The target is Cx9C motif-containing protein 4 from Passeriformes, the perching birds, and the sequence here may be one domain of it. The site is a mostly helical surface with adjoining loops, and the binder is a 79-residue minibinder.

Target sequence: MSRKDPCQKQACEIQKCLQANNYLESKCEAALQEMRKCCARYTKGRSVCCSGFEREEREREKAKLTSKGISPPPQ

Starting binder: NEQERLLKKAIKILNLLFPWWISLGMTEMSEEEVLREMYDSIRQLVRSLREQGASPEVIRIVRRHFRSLVRRFRRAMAQ

The predicted pose of the binder on its target:
């Protein structure tokens, strides 16, 4: 029986960190960064753990574009 | 604004944990064991949100999202 998710270790570390730090995401930036690195390596659905992470990256990019006023322009 | 920020952080956390729960249920743990872990996690997250000043409405929305994740988890395990 083998684990198939290449980023499961990184996801486990995030959960451990959240539990240790009262679910304060800001205290777990190192673990989040390791997850970003892993998910950059395993694109196109090769990691189930990364699917939620990719959605969050899309929301971050959307917020970033909105603050800059880049298309769709004004509103 | 502060309430919206707390809500977004909570949803982000749940979305990050969900694929890990799926992976556990497919490899090492029974569906029931993973569900226990999921409910323990939401209990802790809600406690943390309340300590951070989350409103009852934010808590309710977070729990609703969690319940949708439970349904998706059960569906995935049935396949």
């Amino acid at each position: 029986m083998s684990r198939k998710d290449p980023c499961q270790k990184q996801a486990c570390e995030i959960q451990k960190c959240l539990q240790a730090n009262n679910y304060l995401e800001s205290k777990c930036e190192a673990a989040l960064q390791e997850m970003r690195k892993c998910c950059a390596r395993y694109t196109k659905g090769r990691s189930v753990c990364c699917s939620g992470f990719e959605r969050e990256e899309r929301e971050r990019e959307k917020a970033k574009l909105t603050s800059k006023g880049i298309s769709p322009p004004p509103q | 604004n502060e309430q919206e920020r707390l809500l977004k952080k909570a949803i982000k956390i749940l979305n990050l944990l969900f694929p890990w729960w799926i992976s556990l249920g497919m490899t090492e743990m029974s569906e029931e064991e993973v569900l226990r872990e999921m409910y323990d996690s939401i209990r802790q997250l809600v406690r943390s949100l309340r300590e951070q000043g989350a409103s009852p409405e934010v808590i309710r929305i977070v729990r609703r999202h969690f319940r949708s994740l439970v349904r998706r988890f059960r569906r995935a395990m049935a396949q």

The structures and binding effects described here are all computed predictions, not experimental findings.

At the start, binder helix 1 sets L16 against target F53, P19 against target V48 and C49, and W20 across target A11, C12 and Q15. Helix 2 meets the target's N22–L24 loop. Each candidate makes one or more swaps in the reference, the best binder so far.

## Candidate 1: L16I

With L16I in helix 1, predicted binding is stronger. Both side chains pack against target F53, while binder N15 gains a hydrogen bond to target E56 and binder E28 a salt bridge to target K4. Isoleucine branches closer to the backbone and may seat the helix more favorably. This becomes the reference.

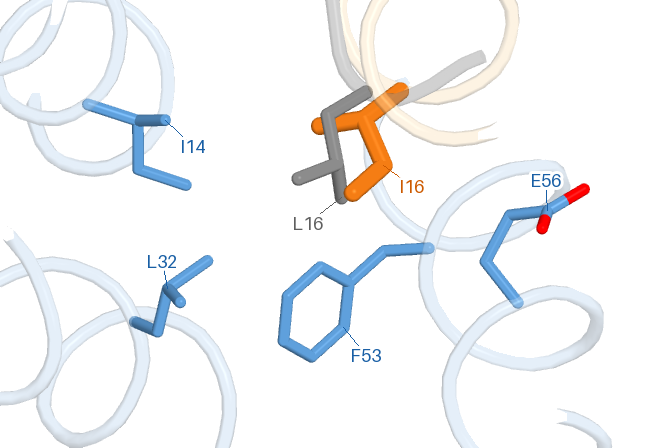
L16I beside target I14, L32, F53 and E56, with the old side chain gray, the new one orange and target residues blue. Here and below, any dashes link polar atoms that lie close in one sampled model; a bond that most other predictions lack is treated as absent in the text.

## Candidate 2: Q44R

Q44R in helix 2 leaves predicted affinity about the same. Arginine lies against target Y23 as glutamine did, and its charge finds no partner. Binder W20 also reaches target C49, but the reference stands.

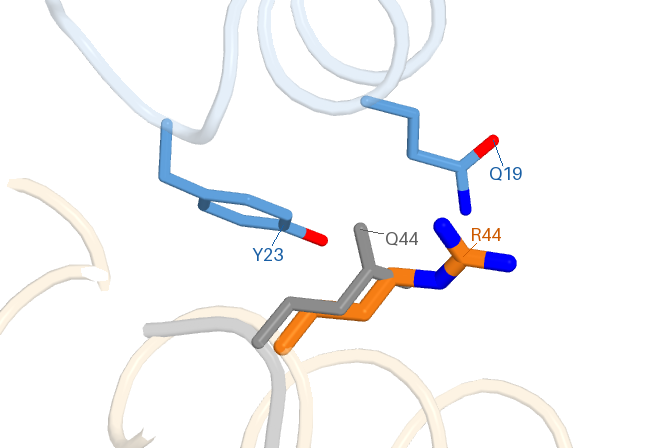
Q44R with target Q19 and Y23.

## Candidate 3: M26R, E37M, S41A

Together, M26R, E37M and S41A have a neutral predicted effect and are not kept. Position 26 in helix 1 loses a faint contact with target S2. In helix 2, M37 trades hydrogen bonds to target Q15 and Q19 for packing on Q15, and A41 gives up bonds to target Q15 and Y23. Extra packing by binder W20 and a hydrogen bond from binder W21 to target Q15 may compensate.

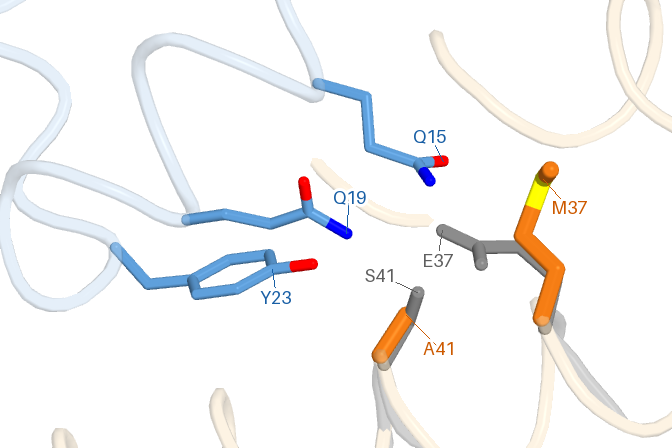
E37M and S41A with target Q15, Q19 and Y23.

## Candidate 4: L17I, E28R, Q52S

Combining L17I, E28R and Q52S makes predicted binding weaker. I17 still meets target Q15, but R28 loses the salt bridge to target K4 and the hydrogen bond to target Q8. The short S52 no longer reaches target L24, and binder E37 loses its bond to target Q15. Reversing a charge beside lysine is a plausible cost, though no swap is isolated.

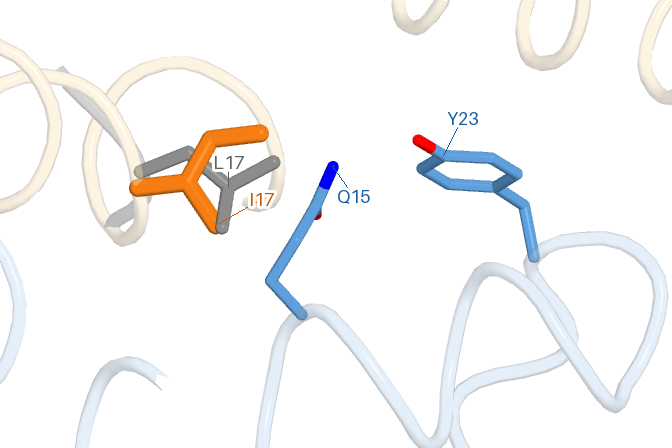
L17I with target Q15 and Y23.

## Candidate 5: T27Y

Predicted affinity holds steady with T27Y in helix 1. Threonine rests on target S2, whereas the larger ring lies against target K4 and D5. This looks like an even exchange along the target's N-terminal loop, and T27 stays.

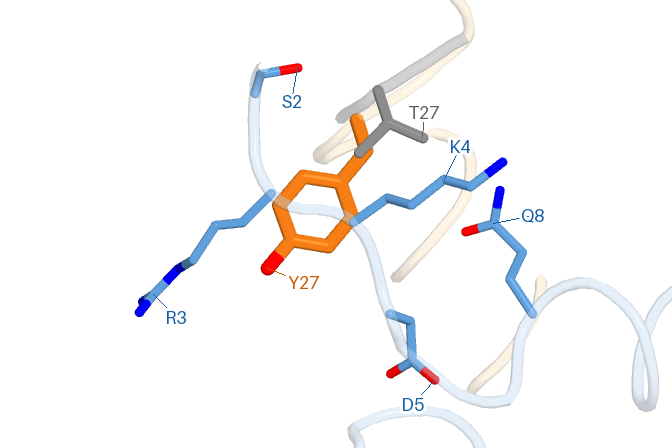
T27Y with target S2, K4 and D5.

## Candidate 6: S48T

S48T in helix 2 is predicted to destabilize the complex severely. Serine fits against target N22 and hydrogen-bonds to its backbone; with threonine, the binder cannot be placed reliably. The hydroxyl survives the swap, so the added methyl probably crowds a tight spot.

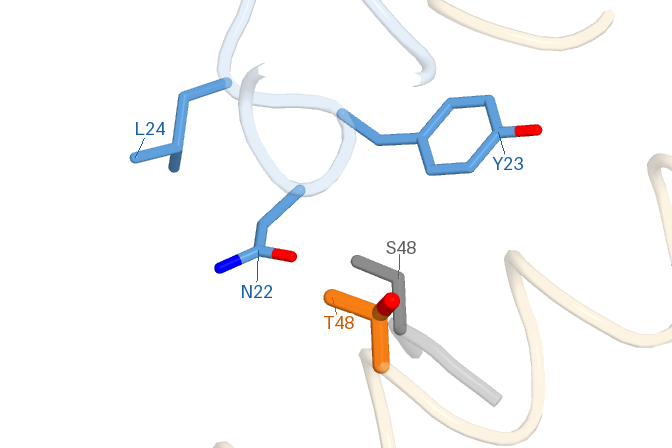
S48T with target N22, Y23 and L24.

## Candidate 7: F18H, E37M, S41A

F18H, E37M and S41A leave predicted binding essentially unchanged. Neither residue at helix 1 position 18 contacts the target consistently. M37 and A41 again shed their hydrogen bonds around target Q15, perhaps offset as M37 packs there and binder W21 bonds to it. The reference is retained.

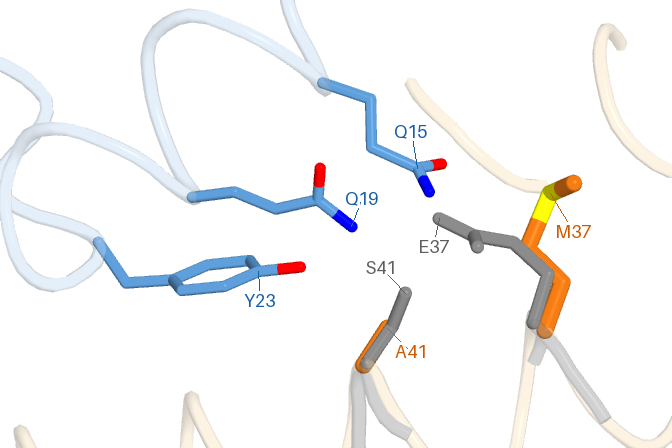
E37M and S41A beside target Q15, Q19 and Y23.

## Candidate 8: P19L, L45R

With P19L and L45R, predicted affinity falls sharply. P19 had covered target V48 and C49, and L45 target Y23, but the candidate has no dependable bound arrangement. Losing proline may reshape helix 1, and arginine puts charge into a hydrophobic contact on helix 2. Either or both could be responsible.

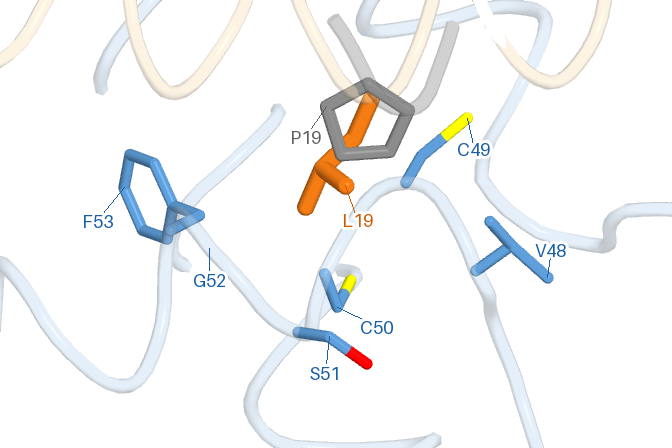
P19L with target V48, C49 and F53.

## Candidate 9: S48H

The predicted effect of S48H is strongly negative. No trustworthy pose remains from which to read new contacts. As with threonine, size is the likely problem: an imidazole ring would struggle to fit where serine bonds to the backbone of target N22.

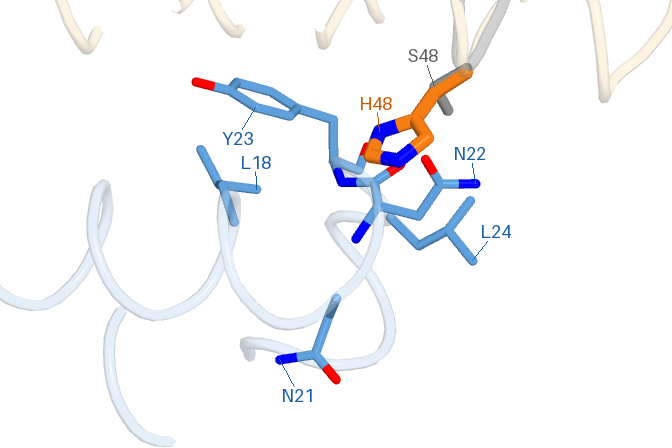
S48H laid onto the reference's pose, with target N22, Y23 and L24.

## Candidate 10: I16E

I16E makes predicted binding much weaker. Isoleucine had packed against target F53, and with glutamate the binder's placement becomes uncertain. Leucine and isoleucine both form that contact, which suggests a hydrophobic site where burying a carboxylate is costly.

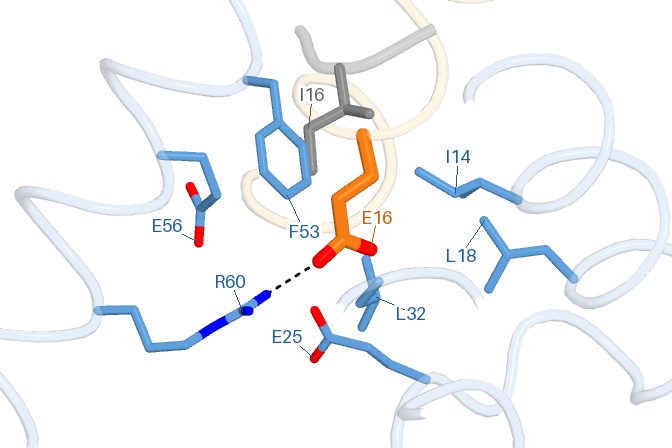
I16E with target I14, L18, L32 and F53.

## Candidate 11: K12N, I16L, L45W

Predicted affinity falls with K12N, I16L and L45W. N12 loses the salt bridge to target E25, binder N15 lets go of target E56, and binder I13 shifts from target Y23 to E25. There are gains too: L16 touches target M35 and C49 as well as F53, W45 keeps target Y23 and hydrogen-bonds to E25, and binder K9 pairs with target E29. The rearranged interface apparently fits less well, but no single swap can be blamed.

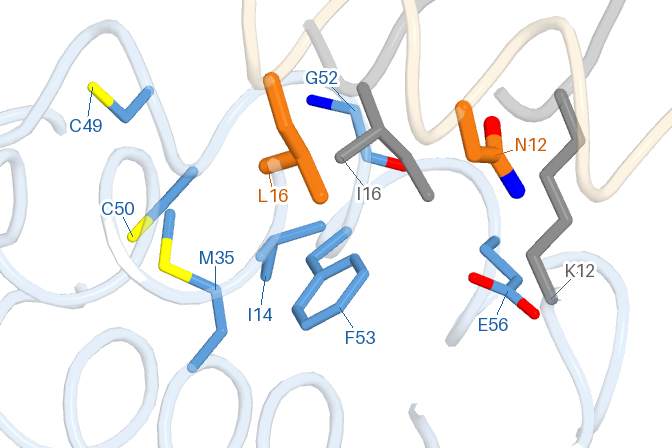
I16L and K12N with target M35, C49, F53 and E56.

## Candidate 12: K12D

K12D in helix 1 is predicted to destabilize the complex. Lysine lies against target E25 and E56, forming a salt bridge with E25. Aspartate pairs with target R60 instead, but brings negative charge near E56. Binder P19 also slips off target V48, and binder R72 approaches the like-charged target R55. The acidic neighbors seem to favor a long, positive side chain at 12.

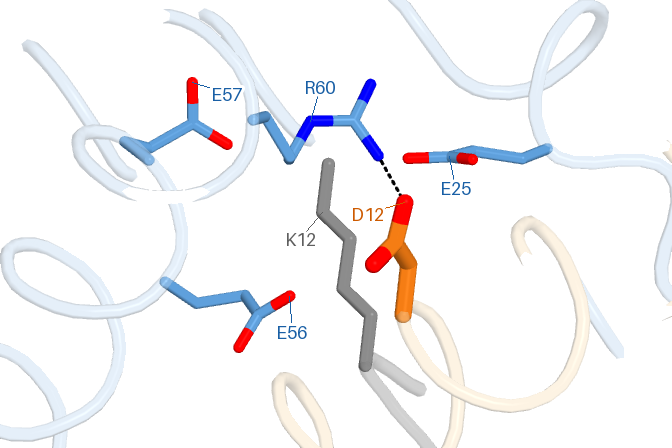
K12D with target E25, E56 and R60.

## Candidate 13: E51T

E51T in helix 2 has little predicted effect. Threonine loses glutamate's hydrogen bond to target N22 and makes no lasting contact. That bond seems dispensable, perhaps because water can replace it. The reference keeps E51.

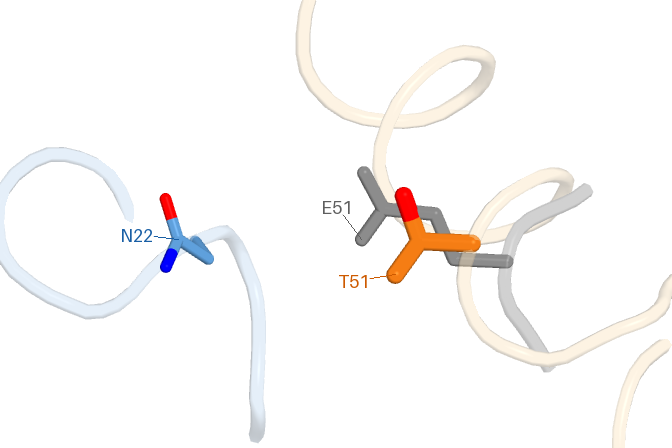
E51T with target N22.

## Candidate 14: W20Y, E37M

Predicted affinity rises with W20Y and E37M. Y20 keeps the aromatic cover over target A11, C12 and Q15 and extends it to Q8. M37 again exchanges hydrogen bonds for packing on target Q15, which bonds to binder W21. E37M appeared earlier in neutral combinations, hinting at a role for tyrosine, but those also carried S41A, so the credit stays shared. Both swaps enter the reference.

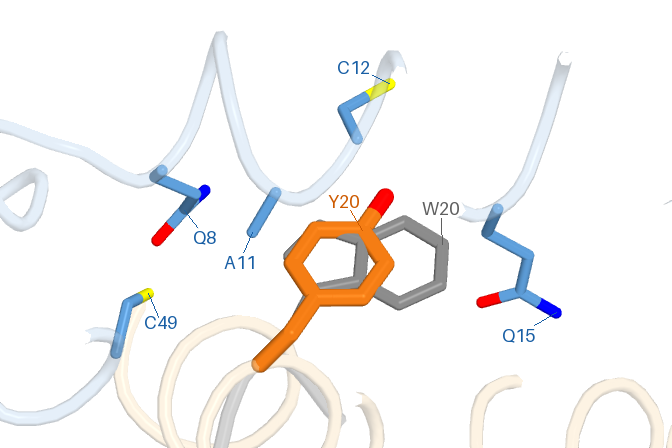
W20Y with target Q8, A11, C12 and Q15.

## Candidate 15: K9R, Y20R, S41T

The combined predicted effect of K9R, Y20R and S41T is negative. R9, like lysine, only grazes target E25. R20 hydrogen-bonds to target Q15 but loses the packing on Q8, and binder M37 comes off Q15. T41 keeps its bond to target Q15 but merely packs against Y23, which now bonds to binder Q44. Losing the ring at 20 may be the cost, although it is not tested alone.

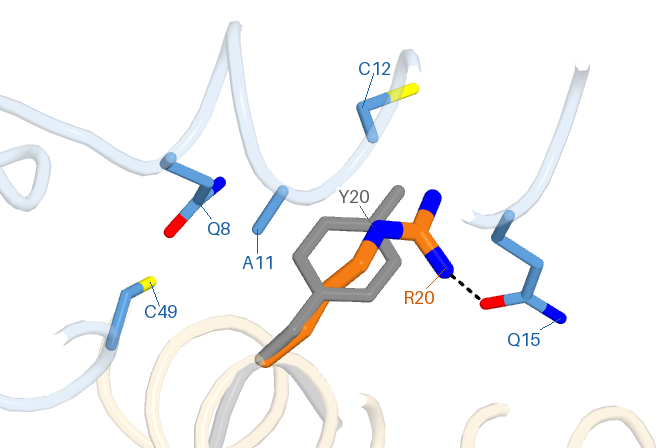
Y20R with target Q8, A11, C12 and Q15.

## Candidate 16: K9S, F18N, M26R

K9S, F18N and M26R, all in helix 1, are predicted to stabilize the complex. S9 turns a glancing contact with target E25 into a hydrogen bond. N18 stays off the target, and R26 now just brushes target S2. Binder I13 gains packing on target L18, while binder S41 loses its bond to target Q15. The serine bond is an attractive explanation, but the contributions are not separated. All three join the reference.

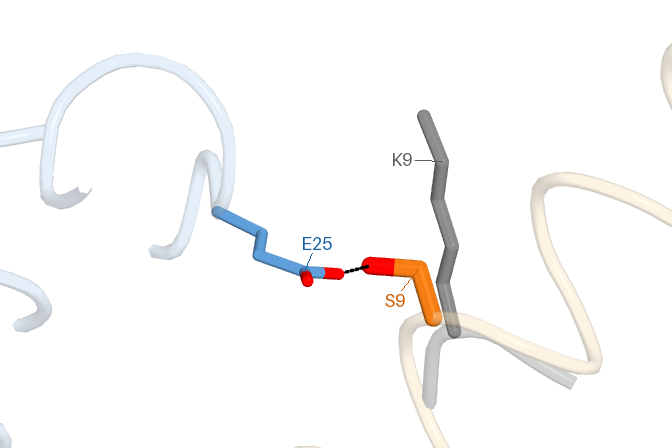
K9S with target E25.

## Candidate 17: Q44R

On this reference, Q44R again leaves predicted binding about level. Either side chain rests on target Y23, suggesting that the aliphatic stem matters more than the tip. Q44 stays.

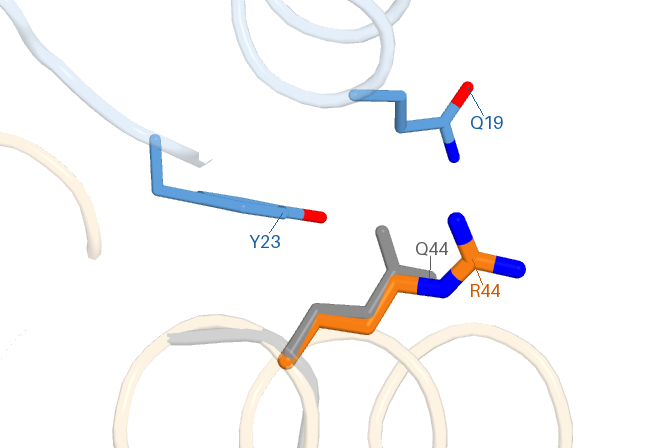
Q44R beside target Q19 and Y23.

## Candidate 18: S48Y

With S48Y, predicted affinity falls steeply. The ring spreads over target N22, Y23 and L24, but the backbone hydrogen bond disappears. Binder E51 and Q52 also lose their respective contacts with target N22 and L24. Bulk seems to prop helix 2 away from the loop, consistent with the threonine and histidine results.

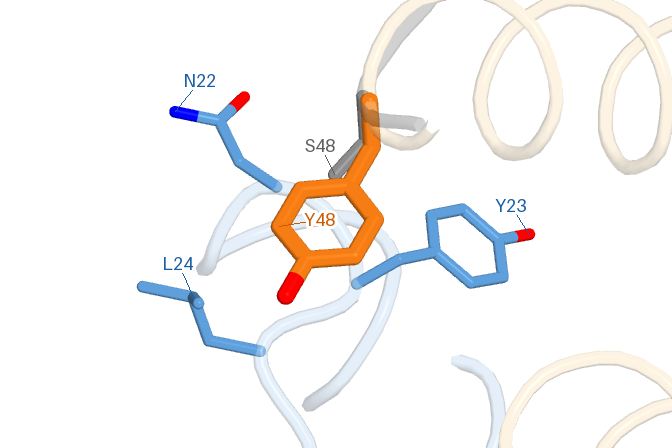
S48Y with target N22, Y23 and L24.

## Candidate 19: S9A, Y20R

S9A with Y20R makes predicted binding far weaker. Alanine cannot hydrogen-bond to target E25. R20 bonds to target Q15 but packs only on A11 and C12. Binder E28 loses its bond to target Q8, binder M37 leaves target Q15, and binder S41 switches from target Y23 to Q15. Both candidates carrying R20 do poorly, which points toward a need for the ring, though losing serine may contribute here.

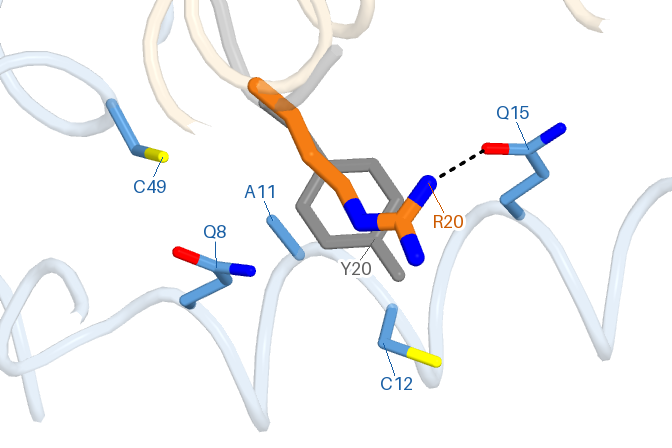
Y20R beside target Q8, A11, C12 and Q15.

## The resulting binder

The best design is candidate 16, carrying K9S, L16I, F18N, W20Y, M26R and E37M. Its predicted binding is much stronger than the starting binder's, and its interface is modelled with confidence.

Final binder: NEQERLLKSAIKILNILNPYWISLGRTEMSEEEVLRMMYDSIRQLVRSLREQGASPEVIRIVRRHFRSLVRRFRRAMAQ

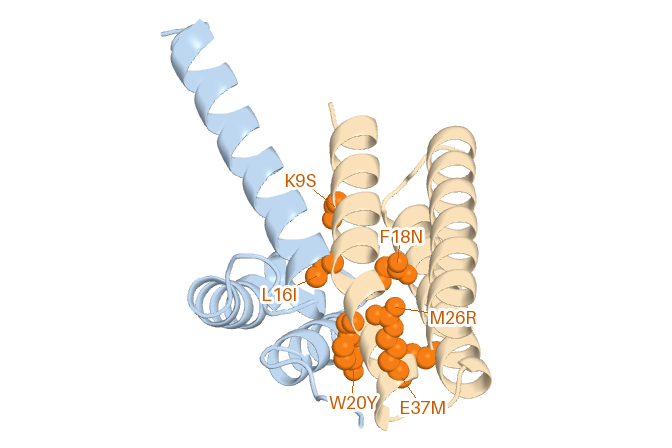
The whole final complex, with the target pale blue, the binder pale orange and side chains that differ from the start as orange spheres.

## What this target wants

On binder helix 1, the predictions favor a hydrophobic residue at 16 against target F53, with isoleucine preferred over leucine. They also appear to favor an aromatic ring at 20 across target Q8, A11, C12 and Q15, tyrosine in the best design. Around these sit polar partners: lysine at 12 for target E25 and, on evidence from combined swaps, serine at 9 for the same glutamate and glutamate at 28 for target K4.

On helix 2, the clearest predicted preference is serine at 48, small enough to bond to the backbone of target N22. Methionine at 37 is compatible with target Q15. Binder L45 and helix 1's P19 are best kept as nonpolar contacts, although they are implicated only in combinations. Binder positions 27, 44 and 51 tolerate the swaps tried.

The predictions argue against extra bulk at 48, negative charge at 12 or 16, and probably arginine at 20 or 28. Added contacts alone do not ensure higher predicted affinity, especially when they displace a close hydrogen bond or a matched charge pair.